The target was an FRG domain-containing protein from Pseudomonadota.

Target sequence, possibly a single domain: MKTRTVTTFAEFVEEVESLSENSDLMLFRGQAKKGNLLPSIARNDPSYDSTEDEKELLKELRRMGSSILPRADMDDWELLVVAQHFGMKTRLLDWTSNPLAALFFACNDWQKGTVYVYALDAMQFLGEPKKGPFETGKTQVIRPNLNNPRIIAQHGWFTAHKFSRKTKKFVPLEKNNEIKTSVLEIKVPEEARPILLKSLERHGVSSRTLFPDLEGLCKYLNWKHANA

Starting nanobody, numbered sequentially along the chain: QVQLVETGGGLVQPGGSLRLSCTASGFAFKYYIMNWVRQAPGKGLEWLSGISEDGSGTYYVDSVKGRFTISRDNAKNTLYLQMNSLQPDDTAVYFCAVMDFSQDLGEARLEYWGQGTQVTVSS

Computed backbone of the complex, before any changes:
Amino acid sequence: MKTRTVTTFAEFVEEVESLSENSDLMLFRGQAKKGNLLPSIARNDPSYDSTEDEKELLKELRRMGSSILPRADMDDWELLVVAQHFGMKTRLLDWTSNPLAALFFACNDWQKGTVYVYALDAMQFLGEPKKGPFETGKTQVIRPNLNNPRIIAQHGWFTAHKFSRKTKKFVPLEKNNEIKTSVLEIKVPEEARPILLKSLERHGVSSRTLFPDLEGLCKYLNWKHANA
Amino acid sequence: QVQLVETGGGLVQPGGSLRLSCTASGFAFKYYIMNWVRQAPGKGLEWLSGISEDGSGTYYVDSVKGRFTISRDNAKNTLYLQMNSLQPDDTAVYFCAVMDFSQDLGEARLEYWGQGTQVTVSS
């Protein structure tokens, strides 16, 4: 995995433009943690095969949520996206095709220190899901249906991961032999984070643009706290 | 280290006013949405108000609209809540809080809040 460091908005834009010139689909992920590009279901113990637990949770979501889900005819892929949106741990990892959104998510994290933007050259991994999410033979890129204002505003995409029978674990993308050469790590030093957030705001990228309904977000937070 | 310190609470009569302050340190305050939440005795947390990064957007729960005013001074790293026409059911511990925006799930979460300041409204 190649690594770059950026300290200014201009440096970040130059890096993104260079990557995009040679790629048909670039996806970006901002995070405070170095590496461990794993879905939430696998982050605590990637050696645990959660496949059957995940199937059961999805079945229960469909059974219990049948009157409150957005659509009755959602396939398992669509239902996984809904599940992840409402806080269930899944085998999906979030990406965006908007590099400025990824930079915002990285720099806006509360964790002190260096933060990271990962760039994935994704076209060769783009899946057409003929099989369900638990039947795929490899990690693949999933284009979601644009059925959520936040997915639309954030230009949301996913990688769908699997438990590898060969390695007996979920393999982080940056350590996956088929994928790791398609991943670039962009380091953002702690000192640059406030400067970059200011530049992002000047270019129209902020919490308001990435969360287009702040009143709804605040109502969601009230609901989430009352039901925790 | 992130710190949020609320001040300005106290005892006030019904119909009275208080101004709460929240001083922030350890992060670049001006780039974050700030919030006021409260916890009444024996109840859960209630979100009251939020203010955008530059102060241009303000949001309120219906029960405090017209009585409470949120504001911020980014030069002083300070968040304010002006509370007018206070009623006994406004009695609570008041916290300022910051939302962390994560690409995971496309959600915001309340990640930090202060120790709170007590507001008591009684005759």
């Amino acid at each position: 995995m190649k690594t770059r460091t950026v300290t200014t908005f201009a440096e970040f834009v130059e890096e993104v433009e260079s990557l995009s010139e040679n790629s048909d689909l670039m996806l970006f992920r901002g995070q405070a943690k170095k590496g461990n590009l794993l879905p939430s279901i696998a982050r605590n113990d990637p050696s645990y095969d959660s496949t059957e637990d995940e199937k059961e949770l999805l079945k229960e979501l469909r059974r219990m949520g049948s009157s409150i889900l957005p659509r009755a005819d959602m396939d398992d892929w669509e239902l996984l996206v809904v599940a992840q949106h409402f806080g269930m741990k899944t085998r999906l990892l979030d990406w965006t095709s908007n590099p400025l959104a990824a930079l915002f998510f990285a720099c806006n994290d509360w964790q002190k220190g260096t933060v990271y933007v990962y760039a994935l050259d994704a076209m060769q991994f783009l899946g057409e899901p003929k099989k369900g999410p638990f039947e795929t033979g490899k990690t693949q890129v999933i284009r979601p249906n644009l059925n959520n204002p936040r997915i639309i505003a954030q230009h949301g995409w996913f990688t769908a991961h699997k438990f590898s029978r060969k390695t007996k674990k979920f393999v982080p993308l940056e350590k996956n032999n088929e994928i790791k050469t398609s991943v670039l790590e962009i380091k953002v030093p702690e000192e640059a984070r406030p400067i970059l957030l200011k530049s992002l705001e000047r270019h129209g990228v902020s919490s308001r643009t990435l969360f287009p309904d702040l009143e709804g977000l605040c109502k969601y937070l009230n609901w989430k706290h009352a039901n925790a | 280290q992130v710190q949020l310190v609320e001040t300005g609470g106290g005892l006030v009569q019904p119909g009275g006013s208080l101004r709460l302050s929240c001083t922030a340190s350890g992060f670049a305050f001006k780039y974050y949405i700030m919030n006021w939440v409260r916890q009444a005795p024996g109840k859960g947390l209630e979100w009251l108000s939020g203010i955008s990064e530059d102060g241009s957007g303000t949001y309120y729960v219906d029960s405090v609209k017209g009585r409470f005013t949120i504001s911020r001074d980014n030069a002083k790293n300070t968040l304010y809540l002006q509370m007018n026409s206070l009623q006994p059911d406004d009695t609570a511990v008041y916290f300022c809080a910051v939302m962390d925006f994560s690409q995971d799930l496309g959600e915001a979460r309340l990640e930090y809040w202060g120790q709170g300041t007590q507001v008591t409204v009684s005759s």

All structures and outcomes here were computed predictions, and nothing was measured in a lab.

The first variant made the replacement p.Gln103Ser in the binder's CDR3 loop. The glutamine had hydrogen-bonded to the target backbone at Phe28 and Gly30 and rested against Arg29, Trp95 and Phe105. A large predicted loss followed, so the starting design stayed the template, the best so far. No reliable complex emerged, perhaps because serine was too short to reach that backbone.

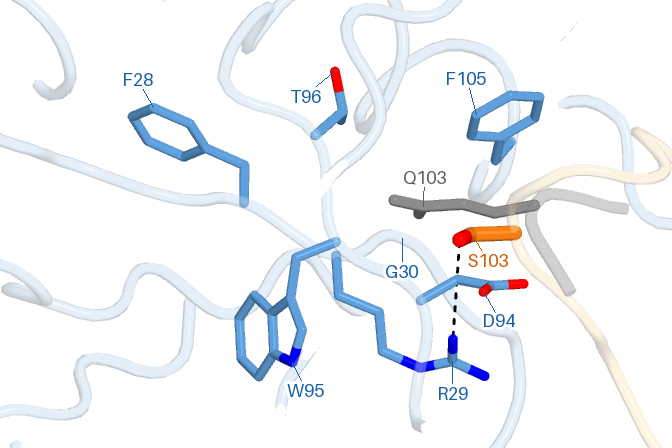
The p.Gln103Ser site near target Phe28, Arg29 and Gly30, with the old side chain gray, the new one orange and target residues blue. The close-ups each come from a single predicted structure, whose polar contacts are dashed; the description keeps to bonds found in a majority of the models.

Next, p.Ala28Trp in CDR1 was paired with p.Glu107Lys in CDR3. The alanine had grazed target Pro194, while the glutamate had formed a salt bridge with target Lys224. The pair brought a predicted gain and became the template. Tryptophan spread across target Glu190, Arg193 and Pro194, whereas lysine only brushed Gly87. Covering more of that helix may have helped, but neither replacement was tested alone.

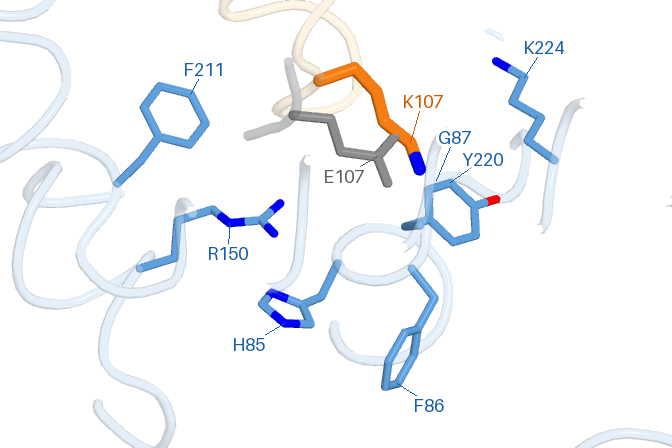
The p.Glu107Lys site, with target Gly87 and Lys224.

Another variant combined p.Trp28Phe with p.Phe101Tyr in CDR3. The tryptophan had covered the helix patch just described, and the binder's Phe101 had sat among target Phe104, Phe105, Ser207, Phe211 and Leu214. The predicted loss was large, and both were discarded. The binder could not be placed with confidence. A hydroxyl may have suited the mostly oily pocket poorly, though the smaller ring at position 28 could also have mattered.

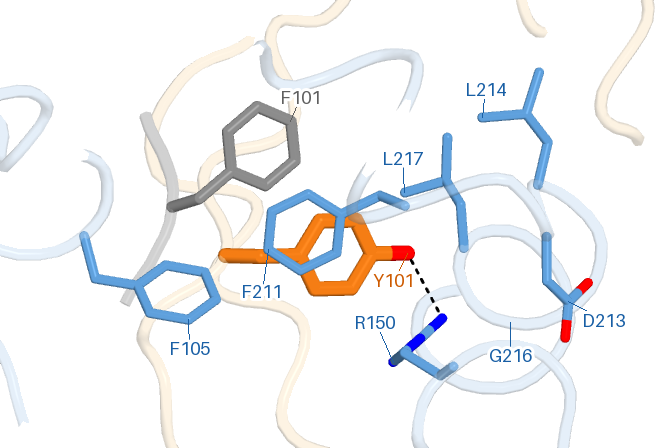
The p.Phe101Tyr site among target Phe105, Phe211 and Leu214.

In CDR3, p.Leu105Asn replaced a leucine that touched target Gly87 and bonded through its backbone to Asp94. This gave a predicted gain and was carried forward. Asparagine kept that bond, added a backbone bond to target Arg150, and used its side chain to hydrogen-bond to the backbone of Gln84. A small amide probably matched these polar groups better than a hydrocarbon did.

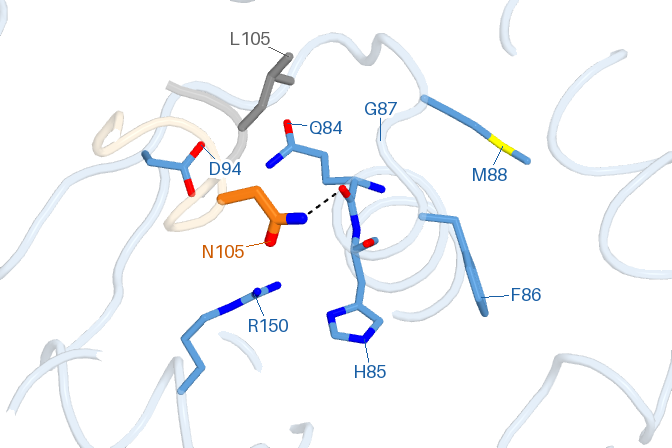
The p.Leu105Asn site beside target Gln84, Asp94 and Arg150.

The CDR1 replacement p.Lys30Arg changed a residue with no consistent target contact in the template. It produced a large predicted gain, making this variant the new template. Arginine formed a salt bridge with target Glu201, and elsewhere the backbone of binder Tyr60 bonded to target Glu215. Since the charge was unchanged, arginine's reach and broad hydrogen-bonding head were the likely advantages.

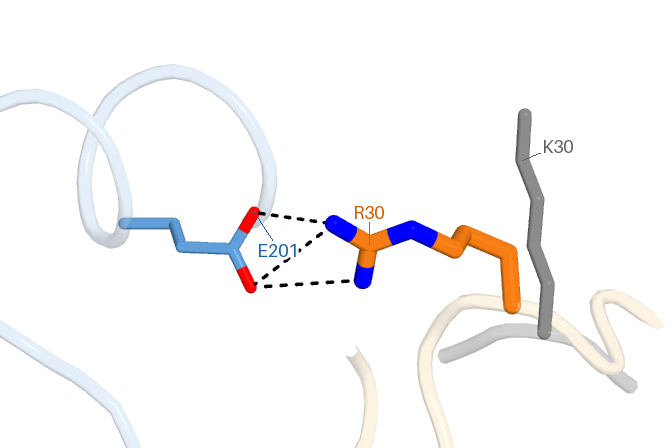
The p.Lys30Arg site with target Glu201.

With p.Asp100Ser, CDR3 exchanged an aspartate that lay against target Asn108, Asp109 and Trp110 and hydrogen-bonded to the Trp110 backbone. The result was a large predicted loss. Serine made only glancing contact with Asn108 and Trp110. The aspartate's hold on this loop apparently outweighed any repulsion from the target's nearby Asp109.

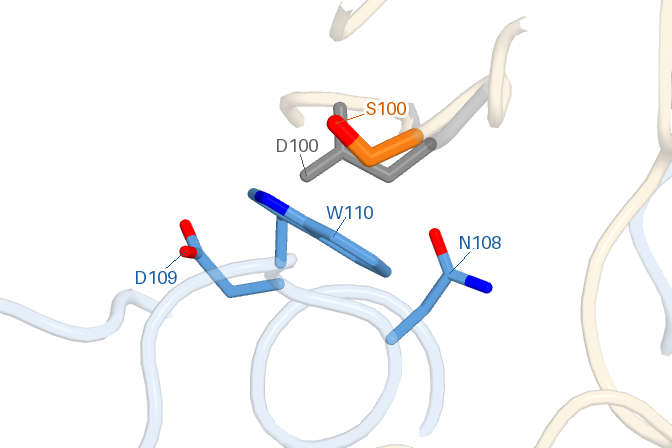
The p.Asp100Ser site beside target Asn108, Asp109 and Trp110.

Two CDR3 replacements, p.Met99Gly and p.Gly106Ala, came together. The methionine had leaned on target Cys218, and the glycine had skimmed Phe211 and Leu217. A large predicted loss left the template unchanged. The complex had no dependable arrangement to inspect. Removing methionine's bulk could have loosened the loop, or alanine's methyl could have crowded it.

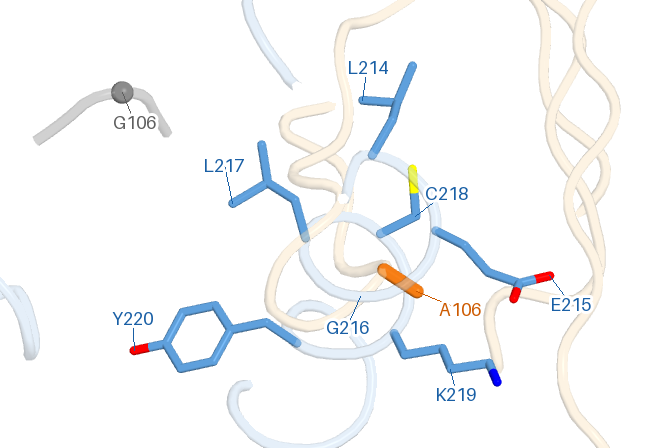
The p.Gly106Ala site near target Leu217 and Cys218, with the variant laid onto the template's pose.

In CDR2, p.Glu53Ile accompanied p.Tyr59Ala. The glutamate had hydrogen-bonded to target Ser207, and the tyrosine had contacted Leu214 and Glu215. The prediction was essentially unchanged, and the template was retained. Isoleucine lightly touched target Glu201, Ser206 and Ser207, while alanine still met both of tyrosine's partners. This suggested that neither original side chain was essential.

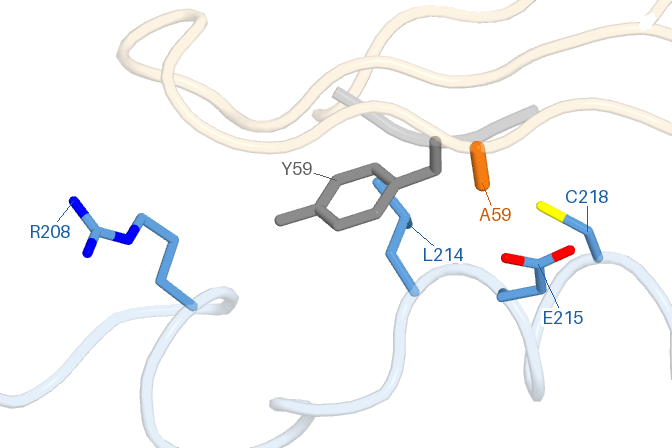
The p.Tyr59Ala site beside target Leu214 and Glu215.

At the end of CDR3, p.Tyr112Ile replaced a ring that rested on target Trp110. This variant showed a large predicted loss. Isoleucine found no lasting contact, although binder Trp113 now touched that tryptophan. A short, branched side chain probably could not reproduce the ring's reach and flat face.

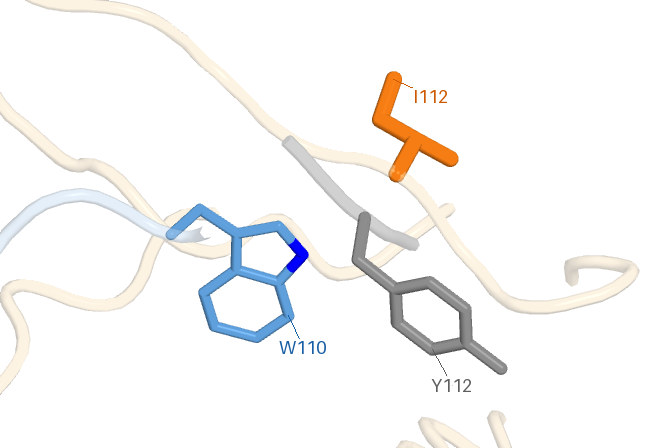
The p.Tyr112Ile site with target Trp110.

The replacement p.Asp104Glu lengthened a CDR3 acid that formed salt bridges with target Arg29 and Arg43. It led to a large predicted loss. Both bridges survived, but neighboring binder Asn105 lost its bond to the target's Gln84 backbone, and some framework contacts disappeared. The extra methylene may have displaced a closely fitted loop.

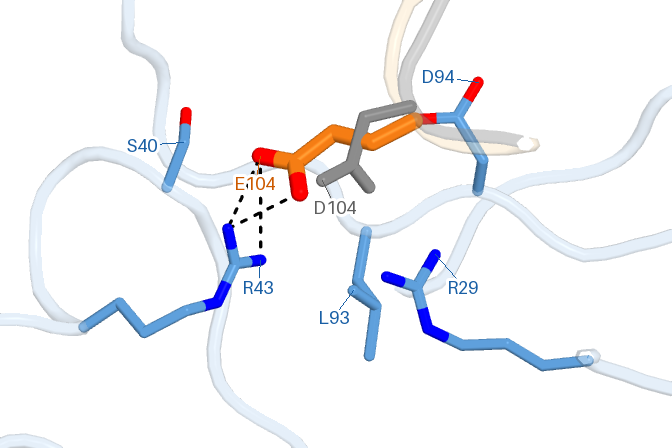
The p.Asp104Glu site with target Arg29 and Arg43.

Binder position 103 changed again in p.Gln103His. In the template, this glutamine bonded to the backbone of target Phe28 and Gly30 and touched Arg29 and Phe105. The outcome was a large predicted loss. Histidine kept the Gly30 bond and made broad contact nearby, but the Phe28 bond vanished, as did binder Asn105's bonds to target Gln84 and His85. Together with the serine result, this suggested that the site needed glutamine's particular length and amide geometry.

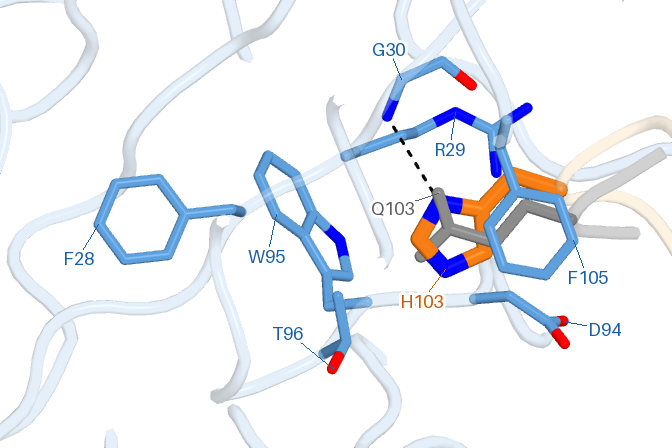
The p.Gln103His site near target Phe28, Gly30 and Trp95.

In CDR1, p.Tyr32Trp enlarged a residue that touched target Trp110 and hydrogen-bonded to the Asp109 backbone. The predicted loss was again large. Tryptophan lay against target Asn108, Asp109 and Trp110 without making that bond, and binder Asp100 lost contact with Asn108. Added surface seemingly could not make up for the missing hydroxyl.

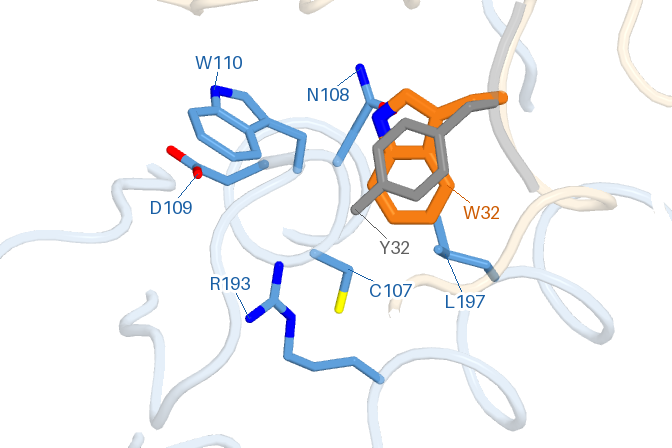
The p.Tyr32Trp site beside target Asn108, Asp109 and Trp110.

The variant p.Tyr112Leu revisited the CDR3 tyrosine lying on target Trp110. It gave a predicted loss, though a smaller one than isoleucine had. Leucine kept the contact, while binder Phe27 lost its own with the same tryptophan. Leucine's shape may have preserved some packing, with the aromatic ring still the better fit.

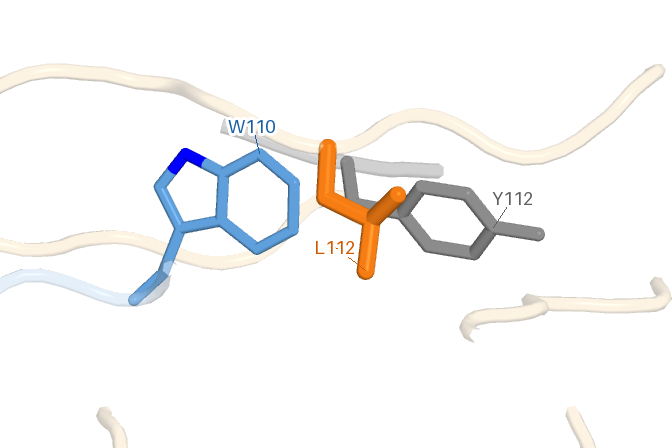
The p.Tyr112Leu site with target Trp110.

Then p.Ile33Val in CDR1 was combined with p.Glu53Leu in CDR2. Both original residues had met target Ser207, isoleucine through packing and glutamate through a hydrogen bond. The predicted effect was about neutral, so the template stood. Valine just reached Ser207, and leucine grazed target Glu201. Once more, the glutamate's bond appeared dispensable.

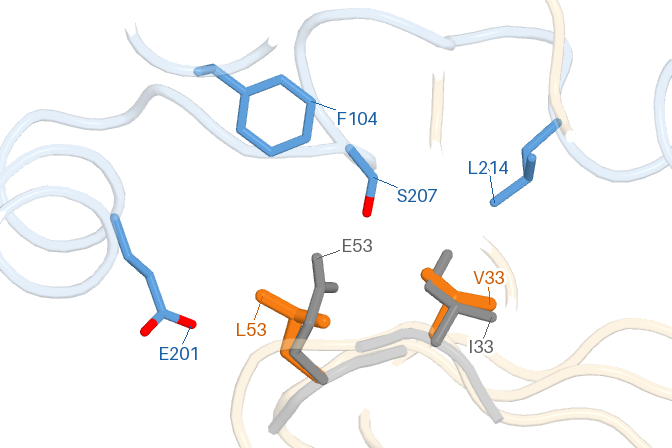
The p.Ile33Val and p.Glu53Leu sites near target Glu201 and Ser207.

Within CDR1, p.Trp28Asn was joined by p.Ile33Asn. The tryptophan had covered target Glu190, Arg193 and Pro194, and the isoleucine had rested on Ser207. Together they caused a large predicted loss. No trustworthy placement remained. Losing nonpolar bulk was a plausible cause, but the two positions' roles could not be separated.

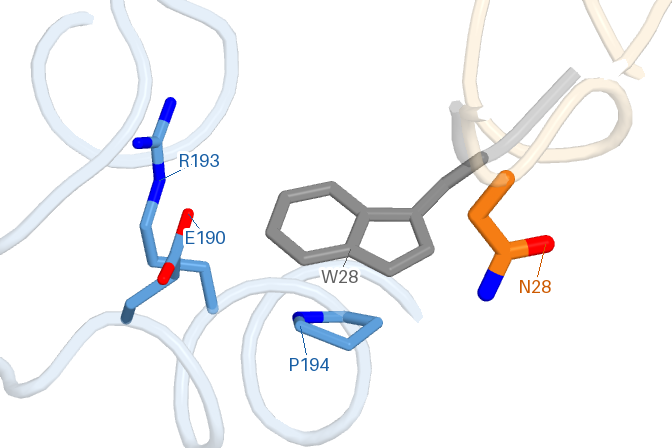
The p.Trp28Asn site near target Glu190, Arg193 and Pro194, with the variant laid onto the template's pose.

The best design overall carried p.Ala28Trp, p.Lys30Arg, p.Leu105Asn and p.Glu107Lys, a large predicted gain over the start.

Its sequence: QVQLVETGGGLVQPGGSLRLSCTASGFWFRYYIMNWVRQAPGKGLEWLSGISEDGSGTYYVDSVKGRFTISRDNAKNTLYLQMNSLQPDDTAVYFCAVMDFSQDNGKARLEYWGQGTQVTVSS

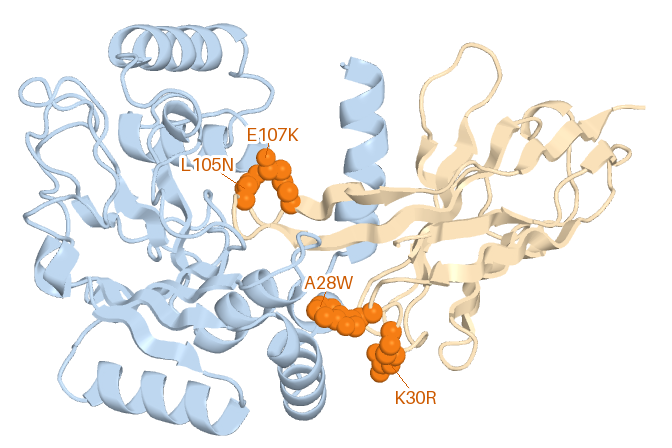
The whole final complex, with the target pale blue, the binder pale orange and side chains that differ from the start as orange spheres.

Against this target, the predictions favored a precisely fitted polar stretch in the binder's CDR3: Gln103 and Asn105 to bond with the target backbone, and the short acid Asp104 to pair with target Arg29 and Arg43. Around target Trp110, they favored binder Asp100 and tyrosines at positions 32 and 112. Arginine at binder position 30 was preferred for reaching target Glu201.

Binder Trp28 on the helix and Phe101 in the oily pocket also looked worth keeping, as did Met99 and Gly106, although that evidence came only from paired replacements. Binder positions 53 and 59 were more forgiving, and position 33 accepted valine. The predictions argued against shortening the polar anchors, trading aromatic rings for aliphatic chains, or assuming that a similar but larger side chain would fit.